# Recognition of Phosphoribosyl-AMP Cyclohydrolase by a Helical Minibinder

The surface that this minibinder covers on phosphoribosyl-AMP cyclohydrolase combines part of a helix, stretches of strand and several loops. A nonpolar patch lies among charged side chains and exposed backbone, and the 92-residue binder lays two helices across it. All structures and binding effects described here are computed predictions, not experimental observations.

Target sequence: MQIDFSKLDGLIPAVVQDDDSNEVLMVGFMNEEALARTRASGFATFFSRTRNTMWMKGETSGNLLKVRRLLIDCDVDTVLVRVERLGDGNVCHTGERTCFFRTLDEMTPDADRQLVEQAR

Starting binder sequence: QSLEQELERKYRMYRFVTKQIIIRIKKLRVRREELKQQLAQIPDQQSPEWQRLQAELENTIDKISSTIQTKKNFKAAHEKNVREIKRRMAQQ

The predicted pose of the binder on its target:
């Protein structure tokens, strides 16, 4: 069985999940070489189409993502990377523990205003 | 940038990442000893608290072992990358 990189111009989505807490930490993208480097090094390495380069998450900050398990979805075109967080554990470039810290309801002014009024 | 600069960046990253791995191993070893001390203070090995701490101790031991193996794998991956860069430099 071969991983299908054909659907996204040589990339697959990589869902990153904390192996202890089950929190979804981020979604990145891997080409074949980034996946190979992830497997060889034991640290999550992604491909940036904007920079046209590979980067190991946390290589500058020390907030590395040590791979615990790699799982592939049923269509063989999306990888689940279960990780242990190193460093201070903050994954998002904004400093949060995960990249998923805002709800979409908070992004709509009328809905947000109604919720605040009801909670008061 | 030159292949020489690329090689220097690879060594700098290798040293930094290896340092973070070593720091992690040290933190895990400290946690392992803390858990052993906490378990020694709980006489009832059937209690939920003892069982939770024992499971955390086993997980911590597994993390130490796997992190040591990760350090070995990372060193091997680094050495492979360095060999490839040096091969390219010889072809210039």
């Amino acid at each position: 069985m071969q991983i299908d990189f054909s659907k996204l111009d040589g990339l697959i989505p990589a869902v990153v999940q904390d192996d202890d807490s089950n929190e979804v930490l981020m979604v990145g993208f891997m080409n074949e070489e980034a996946l190979a480097r992830t497997r060889a090094s034991g640290f999550a390495t992604f491909f940036s189409r904007t920079r046209n380069t590979m980067w190991m998450k946390g290589e500058t900050s020390g907030n590395l993502l040590k791979v615990r398990r790699l799982l592939i979805d049923c269509d063989v075109d999306t990888v689940l990377v279960r990780v242990e967080r190193l460093g201070d554990g903050n994954v998002c470039h904004t400093g949060e523990r995960t990249c998923f810290f805002r709800t979409l309801d908070e992004m709509t002014p009328d809905a947000d205003r109604q919720l605040v009024e009801q909670a008061r | 940038q030159s292949l020489e600069q690329e090689l220097e960046r690879k060594y700098r990253m290798y040293r930094f990442v290896t340092k973070q791995i070593i720091i992690r191993i040290k933190k895990l070893r400290v946690r392992r000893e803390e858990l052993k001390q906490q378990l020694a203070q709980i006489p009832d090995q059937q209690s939920p608290e003892w069982q939770r701490l024992q499971a955390e101790l086993e997980n911590t031991i597994d993390k130490i072992s796997s992190t040591i193996q990760t350090k070995k794998n990372f060193k091997a991956a680094h050495e492979k990358n360095v060999r490839e860069i040096k091969r390219r430099m010889a072809q210039q």

The target's nonpolar patch includes F43, M56 and L64, beside a loop running from E59 to G62. Around it, the target presents acidic D20 and E84 and basic R37, K66 and R68. Each mutant is built on the baseline, meaning the best design so far, and is compared with it.

## The acidic residues D20 and E84 of the target

L28H replaces a leucine on binder helix 1 that only grazes target E84. In the presence of L28H, predicted binding appears greatly diminished, and the starting design remains the baseline. The mutant has no reliable placement on the target, an effect that the leucine's marginal contact does not explain.

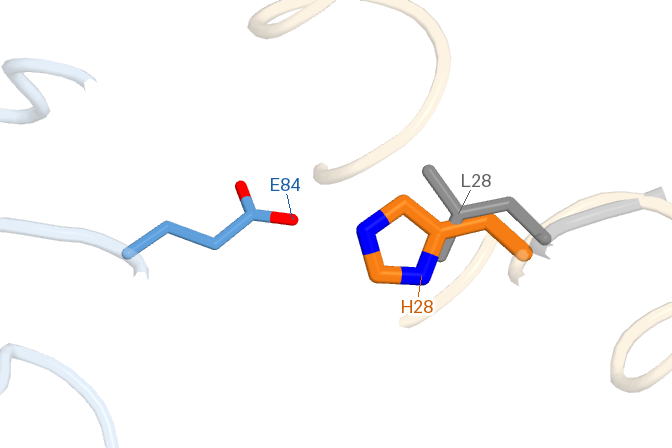
L28H is overlaid on the baseline pose near target E84, with the old side chain in gray, the new one in orange and the target residue in blue. Each close-up shows one of several predicted models, with close polar atoms joined by dashes; the text follows the consensus of the predictions, so the two can differ.

K63Q, on helix 2, removes a lysine that forms a salt bridge with target D20 and rests against E84, close to the like charge of target R68. In terms of predicted binding, K63Q makes the binder far inferior to the baseline, and it is not kept. No dependable complex emerges. Glutamine is polar but neutral, so the likely cost is the loss of a positive charge between acidic neighbors.

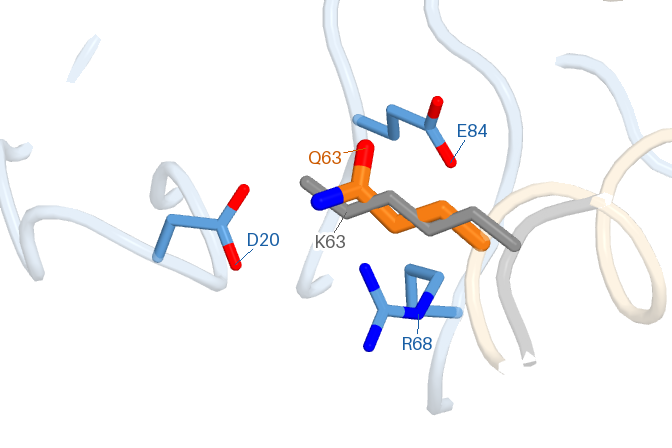
K63Q is superimposed on the baseline pose beside target D20, R68 and E84.

R24K alters a helix 1 arginine that lies against target E84 and L86 and forms a salt bridge with the former. With R24K in place, modelled binding is much weaker than for the baseline, so the arginine stays. The binder's position becomes uncertain. Positive charge alone seems insufficient here, perhaps because lysine lacks a flat hydrogen-bonding group that can also lie against the surface.

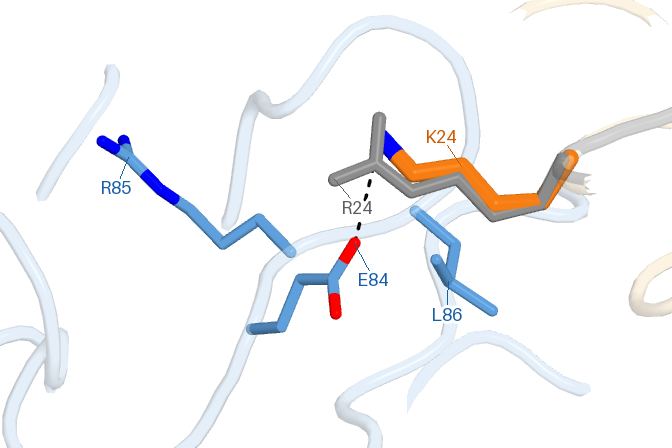
R24K is shown with target E84, R85 and L86.

I21V+K63N shortens a helix 1 isoleucine that touches target F43 and replaces the lysine paired with target D20. Following these mutations, the binder is expected to bind far less tightly, and neither is retained. It adopts no well-defined pose. Loss of the lysine's charge could suffice, as K63Q suggests, which leaves the effect of the valine unknown.

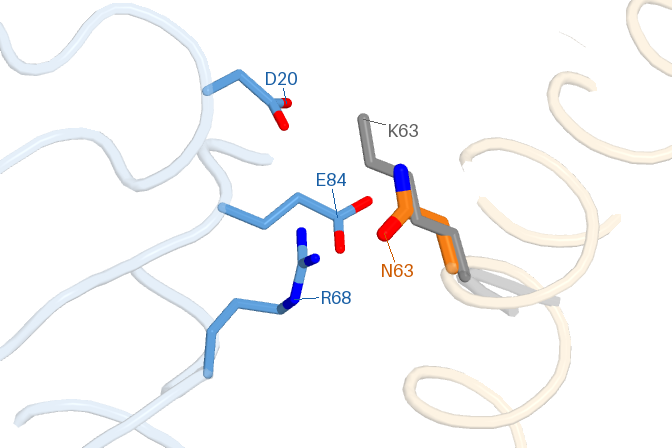
K63N is laid over the baseline pose, with target D20, R68 and E84 drawn.

## From the target helix at R37 across the interface

N81D changes a helix 2 asparagine that has no persistent contact with the target. With N81D introduced, the predicted affinity rises, and this mutant becomes the baseline. The aspartate forms a salt bridge with target R37. Because asparagine and aspartate are nearly the same size and shape, the gain most likely comes from the added negative charge.

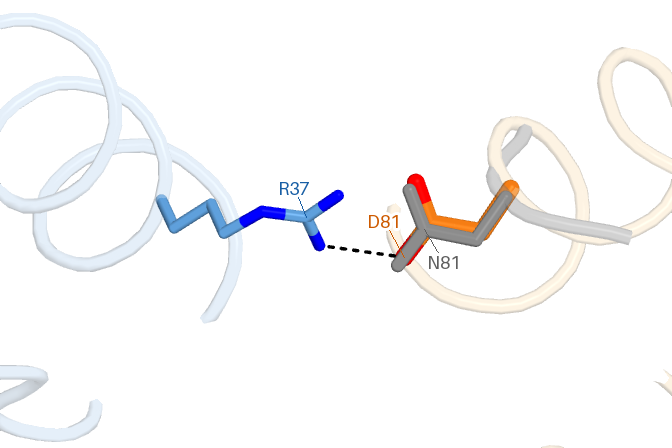
N81D is shown alongside target R37.

S66T+D81S alters helix 2 at a serine that hydrogen-bonds to target K66 and R68 and at the aspartate paired with target R37. The prediction for this mutant is much poorer binding, and the baseline stands. No convincing bound arrangement is found. Serine cannot supply the aspartate's charge, and threonine's branched side chain may fit the helix less well, but the two effects cannot be separated.

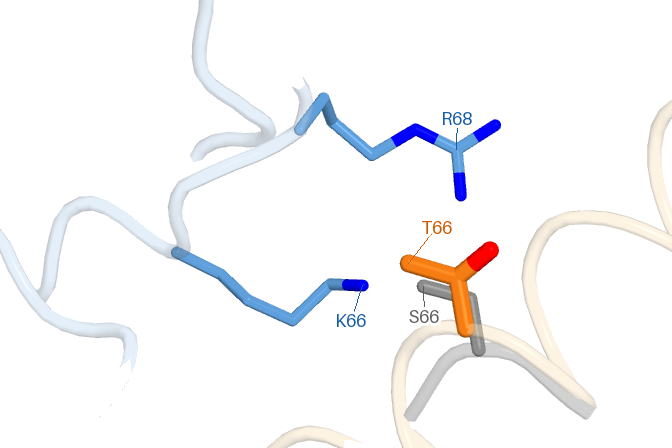
Binder S66T is overlaid on the baseline pose next to target K66 and R68.

F74W enlarges a helix 2 phenylalanine that sits against target S41 and F43. In the presence of F74W, computed binding appears sharply diminished, so the phenylalanine is kept. The mutant cannot be placed with confidence. Tryptophan preserves aromatic character, which suggests that the site is sensitive to the size and shape of the ring.

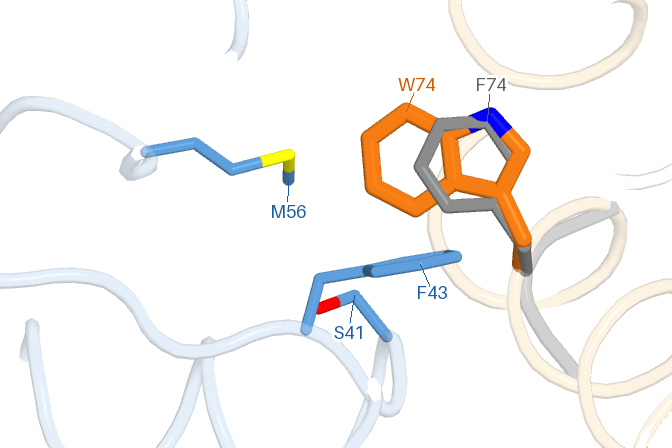
F74W is superimposed on the baseline pose with target S41, F43 and M56.

K63Y+D81E replaces the binder's salt-bridge partners for target D20 and R37, respectively. In terms of predicted binding, the pair makes the binder inferior to the baseline and is set aside. The binder takes a different pose, in which Y63 leans on target R39 and hydrogen-bonds to its backbone, while binder E81 finds no lasting partner. The original charge pairs may help fix the register of helix 2, although neither mutation is tested alone.

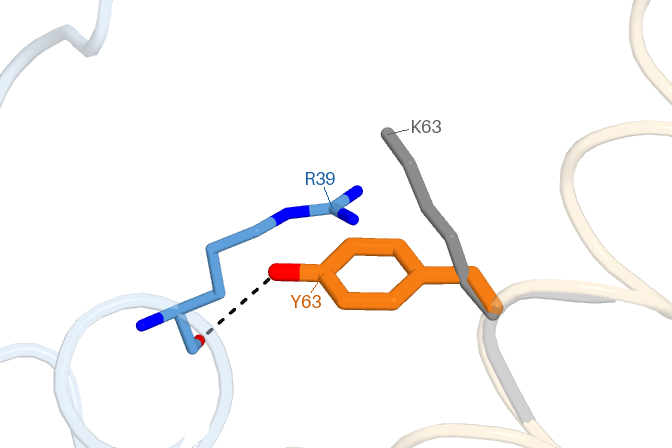
K63Y is shown near target R39, with the baseline binder laid onto the mutant's pose.

## The flanks of the site and the target loop at G62

L28E puts an acid in place of the binder leucine that brushes target E84. With L28E in place, predicted binding is about the same as for the baseline, which is left unchanged. The glutamate lies near the like charge of E84. Elsewhere, binder R24 gains a hydrogen bond to the backbone of target R85, binder T67 gains one to target K66, and binder S66 loses its bond to target R68. These changes may roughly cancel.

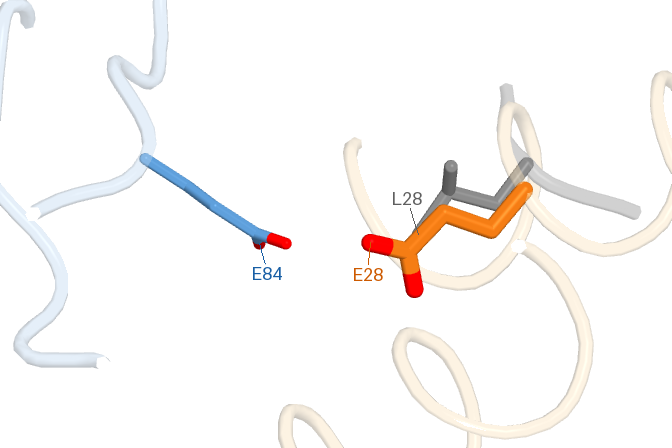
L28E is shown beside target E84.

R24N+A77L replaces the arginine that contacts target E84 and L86, along with a helix 2 alanine that touches target A40 and S41. Following these mutations, the binder is predicted to bind more tightly, and both enter the baseline. Binder N24 hydrogen-bonds to E84 and still meets L86, so a salt bridge appears dispensable here. Binder L77 covers A40 and S41 and extends to target R37. Its larger nonpolar surface may outweigh the contacts lost between binder S66 and target R68 and between binder F74 and target F43, but the credit belongs to the pair.

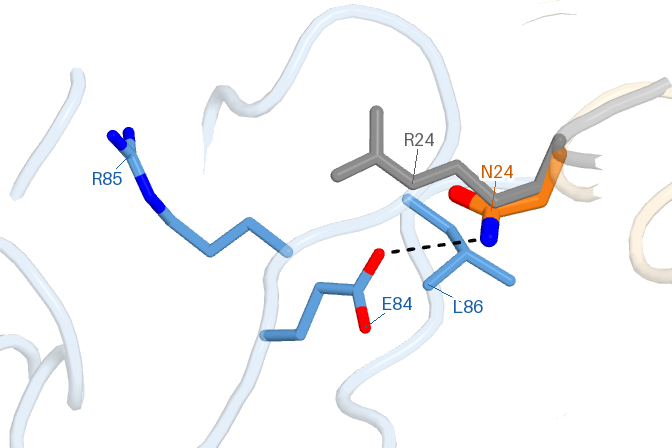
R24N is shown with target E84, R85 and L86.

F16Y+D81W adds a hydroxyl to a helix 1 phenylalanine lying on target E59, T60 and G62, and replaces the aspartate paired with target R37. With both introduced, the computed affinity falls steeply, and the baseline is unchanged. The binder relocates: Y16 hydrogen-bonds to target Q17 and touches target T98, while W81 lies against target K7, L8, P13 and D77. Exchanging a charged anchor for a bulky ring plausibly contributes, though the tyrosine may also play a part.

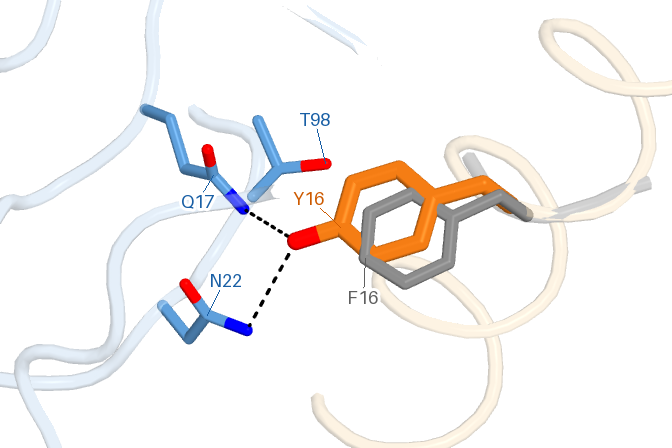
F16Y is shown with target Q17, N22 and T98, with the baseline binder laid onto the mutant's pose.

N24H+L28K changes the asparagine that contacts target E84 and L86, and the leucine one turn along that skims E84. This mutant is predicted to bind better, and it becomes the baseline. Binder H24 keeps the hydrogen bond and rests against both E84 and L86, whereas K28 hardly reaches E84. Binder K27 gains a hydrogen bond to the backbone of target G87, and binder S66 and F74 regain target R68 and F43, respectively. The compact imidazole may combine bonding with packing, and the lysine may suit the acidic surroundings, but their shares are unresolved.

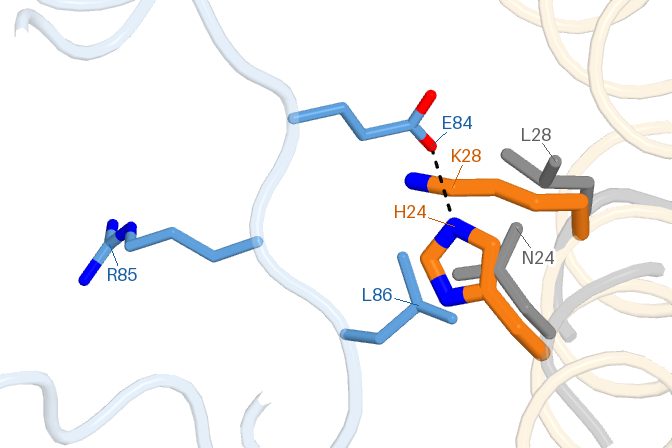
N24H+L28K is shown against target E84, R85 and L86.

## Binder positions outside the contact surface

E34Q+I61K neutralizes a glutamate on helix 1 and puts a charge in place of an isoleucine on helix 2. Neither original residue touches the target consistently. In the presence of both mutations, predicted binding appears essentially unaffected, and they are not carried forward. The new side chains also make no stable contact. A salt bridge between binder D62 and target R68 disappears, apparently at little cost.

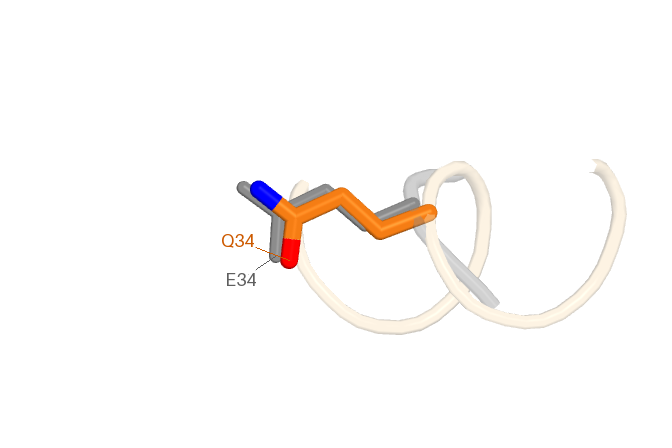
E34Q is shown with no target residue near enough to be drawn.

## The nonpolar patch and its polar borders

F16Y+V17M alters adjacent helix 1 residues: the phenylalanine spread over the target loop from E59 to G62, and a valine touching target L64. In terms of modelled binding, the pair makes the binder inferior to the baseline and is not adopted. Binder Y16 hydrogen-bonds to the backbone of target T60 and G62 but leaves S61, and binder M17 reaches target F43, M56 and L64. On helix 2, S66 and T67 lose their hydrogen bonds to target R68 and K66, respectively. The larger side chains may gain local contacts at the expense of the other helix's fit.

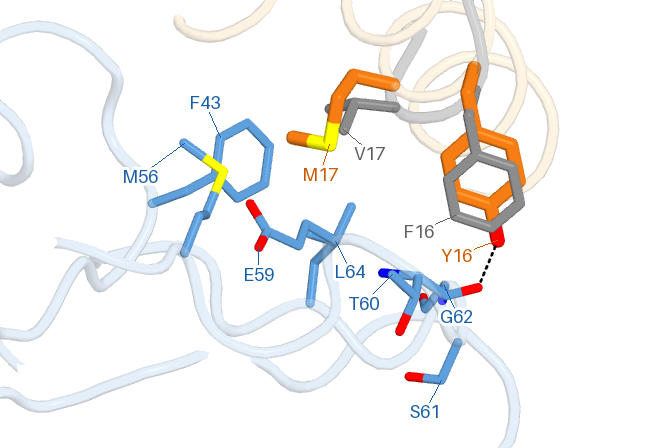
F16Y+V17M is shown with target F43, M56, L64 and the loop from E59 to G62.

H24W+K28Y places large aromatics where the histidine engages target E84 and L86 and the lysine lightly touches E84. With these in place, predicted binding is far weaker than for the baseline, which keeps H24 and K28. Binder W24 lies on target L86 and G87, and the hydrogen bond to E84 passes to binder Y28. Binder K27, N59 and D62 lose their polar links to target G87, D20 and R68, respectively. The added bulk probably disturbs the seating of this end of the binder.

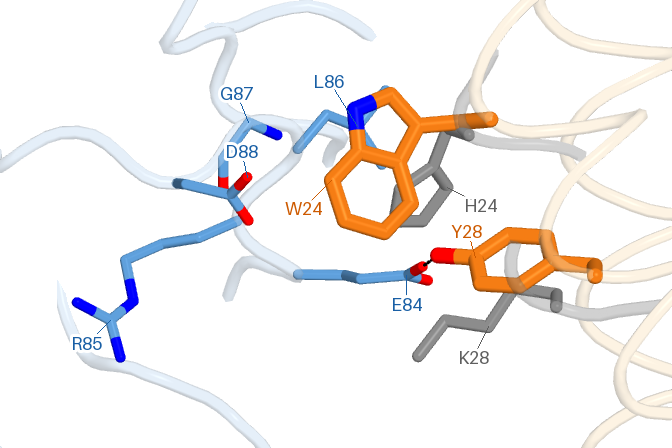
H24W+K28Y is shown along the target segment from E84 to D88.

V17Q+S66E replaces the valine on target L64 and the serine bonded to target K66 and R68. Following these mutations, the binder is expected to bind about as tightly as the baseline, so neither is kept. Binder Q17 touches target M56 and hydrogen-bonds to the backbone of target E59, while binder E66 forms salt bridges with K66 and R68. The cost of desolvating these groups may offset their benefit, as may the contacts that binder F16, Q20 and D62 lose with target E59, L64 and R68, respectively.

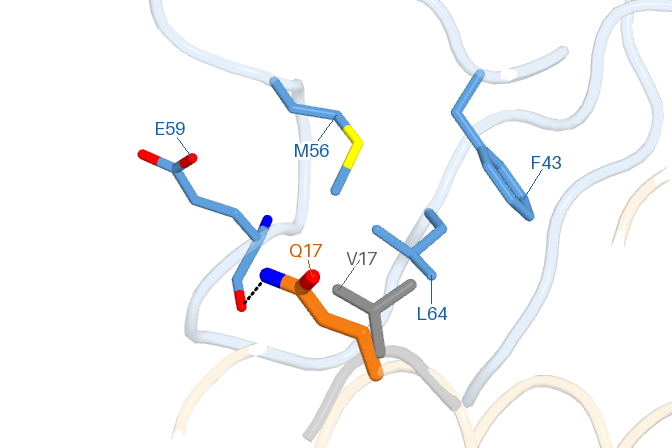
V17Q is shown among target F43, M56, E59 and L64.

D62E+T70D, on helix 2, lengthens the aspartate paired with target R68 and replaces a threonine resting on target F43 and K66. With the pair introduced, the predicted affinity holds roughly steady, and the baseline stays as it is. Binder E62 preserves the salt bridge, and D70 adds one with K66 while still touching F43. Binder N59 and S66 lose hydrogen bonds to target D20 and R68, respectively, so the polar network seems to be rearranged without net gain.

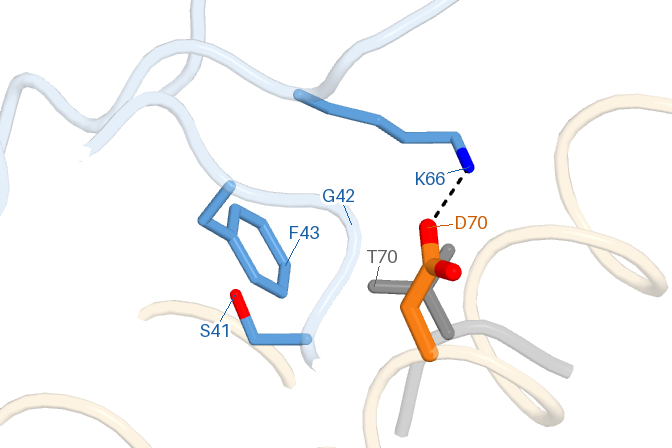
T70D is shown with target S41, G42, F43 and K66.

F74H+L77D puts polar residues in place of the phenylalanine on target F43 and M56 and the leucine on target R37, A40 and S41. The computed result is much poorer binding, and neither mutation is retained. Binder H74 makes only glancing contact with S41 and F43. Binder D77 stays against A40 and S41 but does not pair with R37, despite its complementary charge. Loss of nonpolar packing is the likely cause, though it cannot be divided between the two positions.

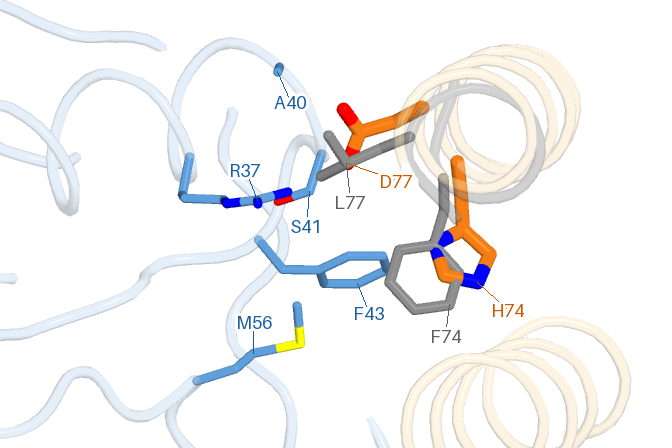
F74H+L77D is shown with target R37, A40, S41, F43 and M56.

## The interface as a whole

The best design of the series differs from the start by R24H+L28K+A77L+N81D. It is predicted to bind far better than the starting design, and its interface is modelled with confidence.

Final binder sequence: QSLEQELERKYRMYRFVTKQIIIHIKKKRVRREELKQQLAQIPDQQSPEWQRLQAELENTIDKISSTIQTKKNFKALHEKDVREIKRRMAQQ

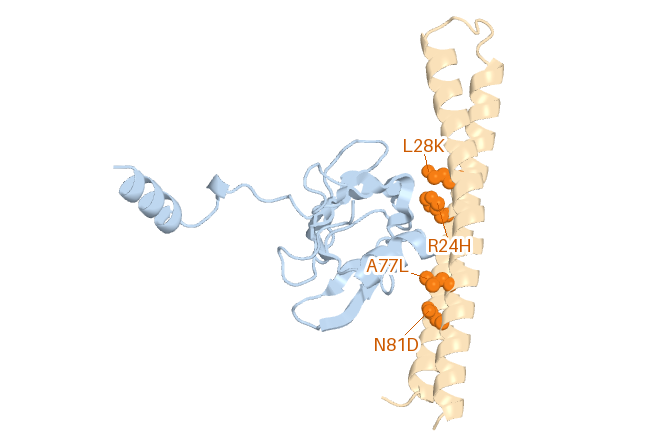
The whole final complex is shown with the target in pale blue, the binder in pale orange and the side chains that differ from the start as orange spheres.

The predictions favor a binder that covers the nonpolar patch closely and meets the charges on either side. On helix 1, F16 lies over the target loop from E59 to G62, V17 and Q20 meet target L64, and I21 meets target F43. On helix 2, the preferred residues are phenylalanine at 74, against target F43 and M56, and leucine at 77, against the target helix. Single mutations give the clearest support to F74, to a lysine at 63 facing target D20, and to an aspartate at 81 facing target R37.

Near target E84 and L86, the predictions favor a compact hydrogen-bonding residue at binder position 24, with the best result coming from histidine accompanied by lysine at 28. Binder positions 62, 66 and 70, which face target K66 and R68, accept new acidic side chains in the combinations tried, but without predicted gain.

The predictions argue against removing the charge at binder position 63, and against lysine at 24, histidine at 28 or tryptophan at 74. On the less direct evidence of paired mutations, they also disfavor replacing D81, placing tyrosine at 16, putting large aromatics at 24 and 28, and making 74 and 77 polar.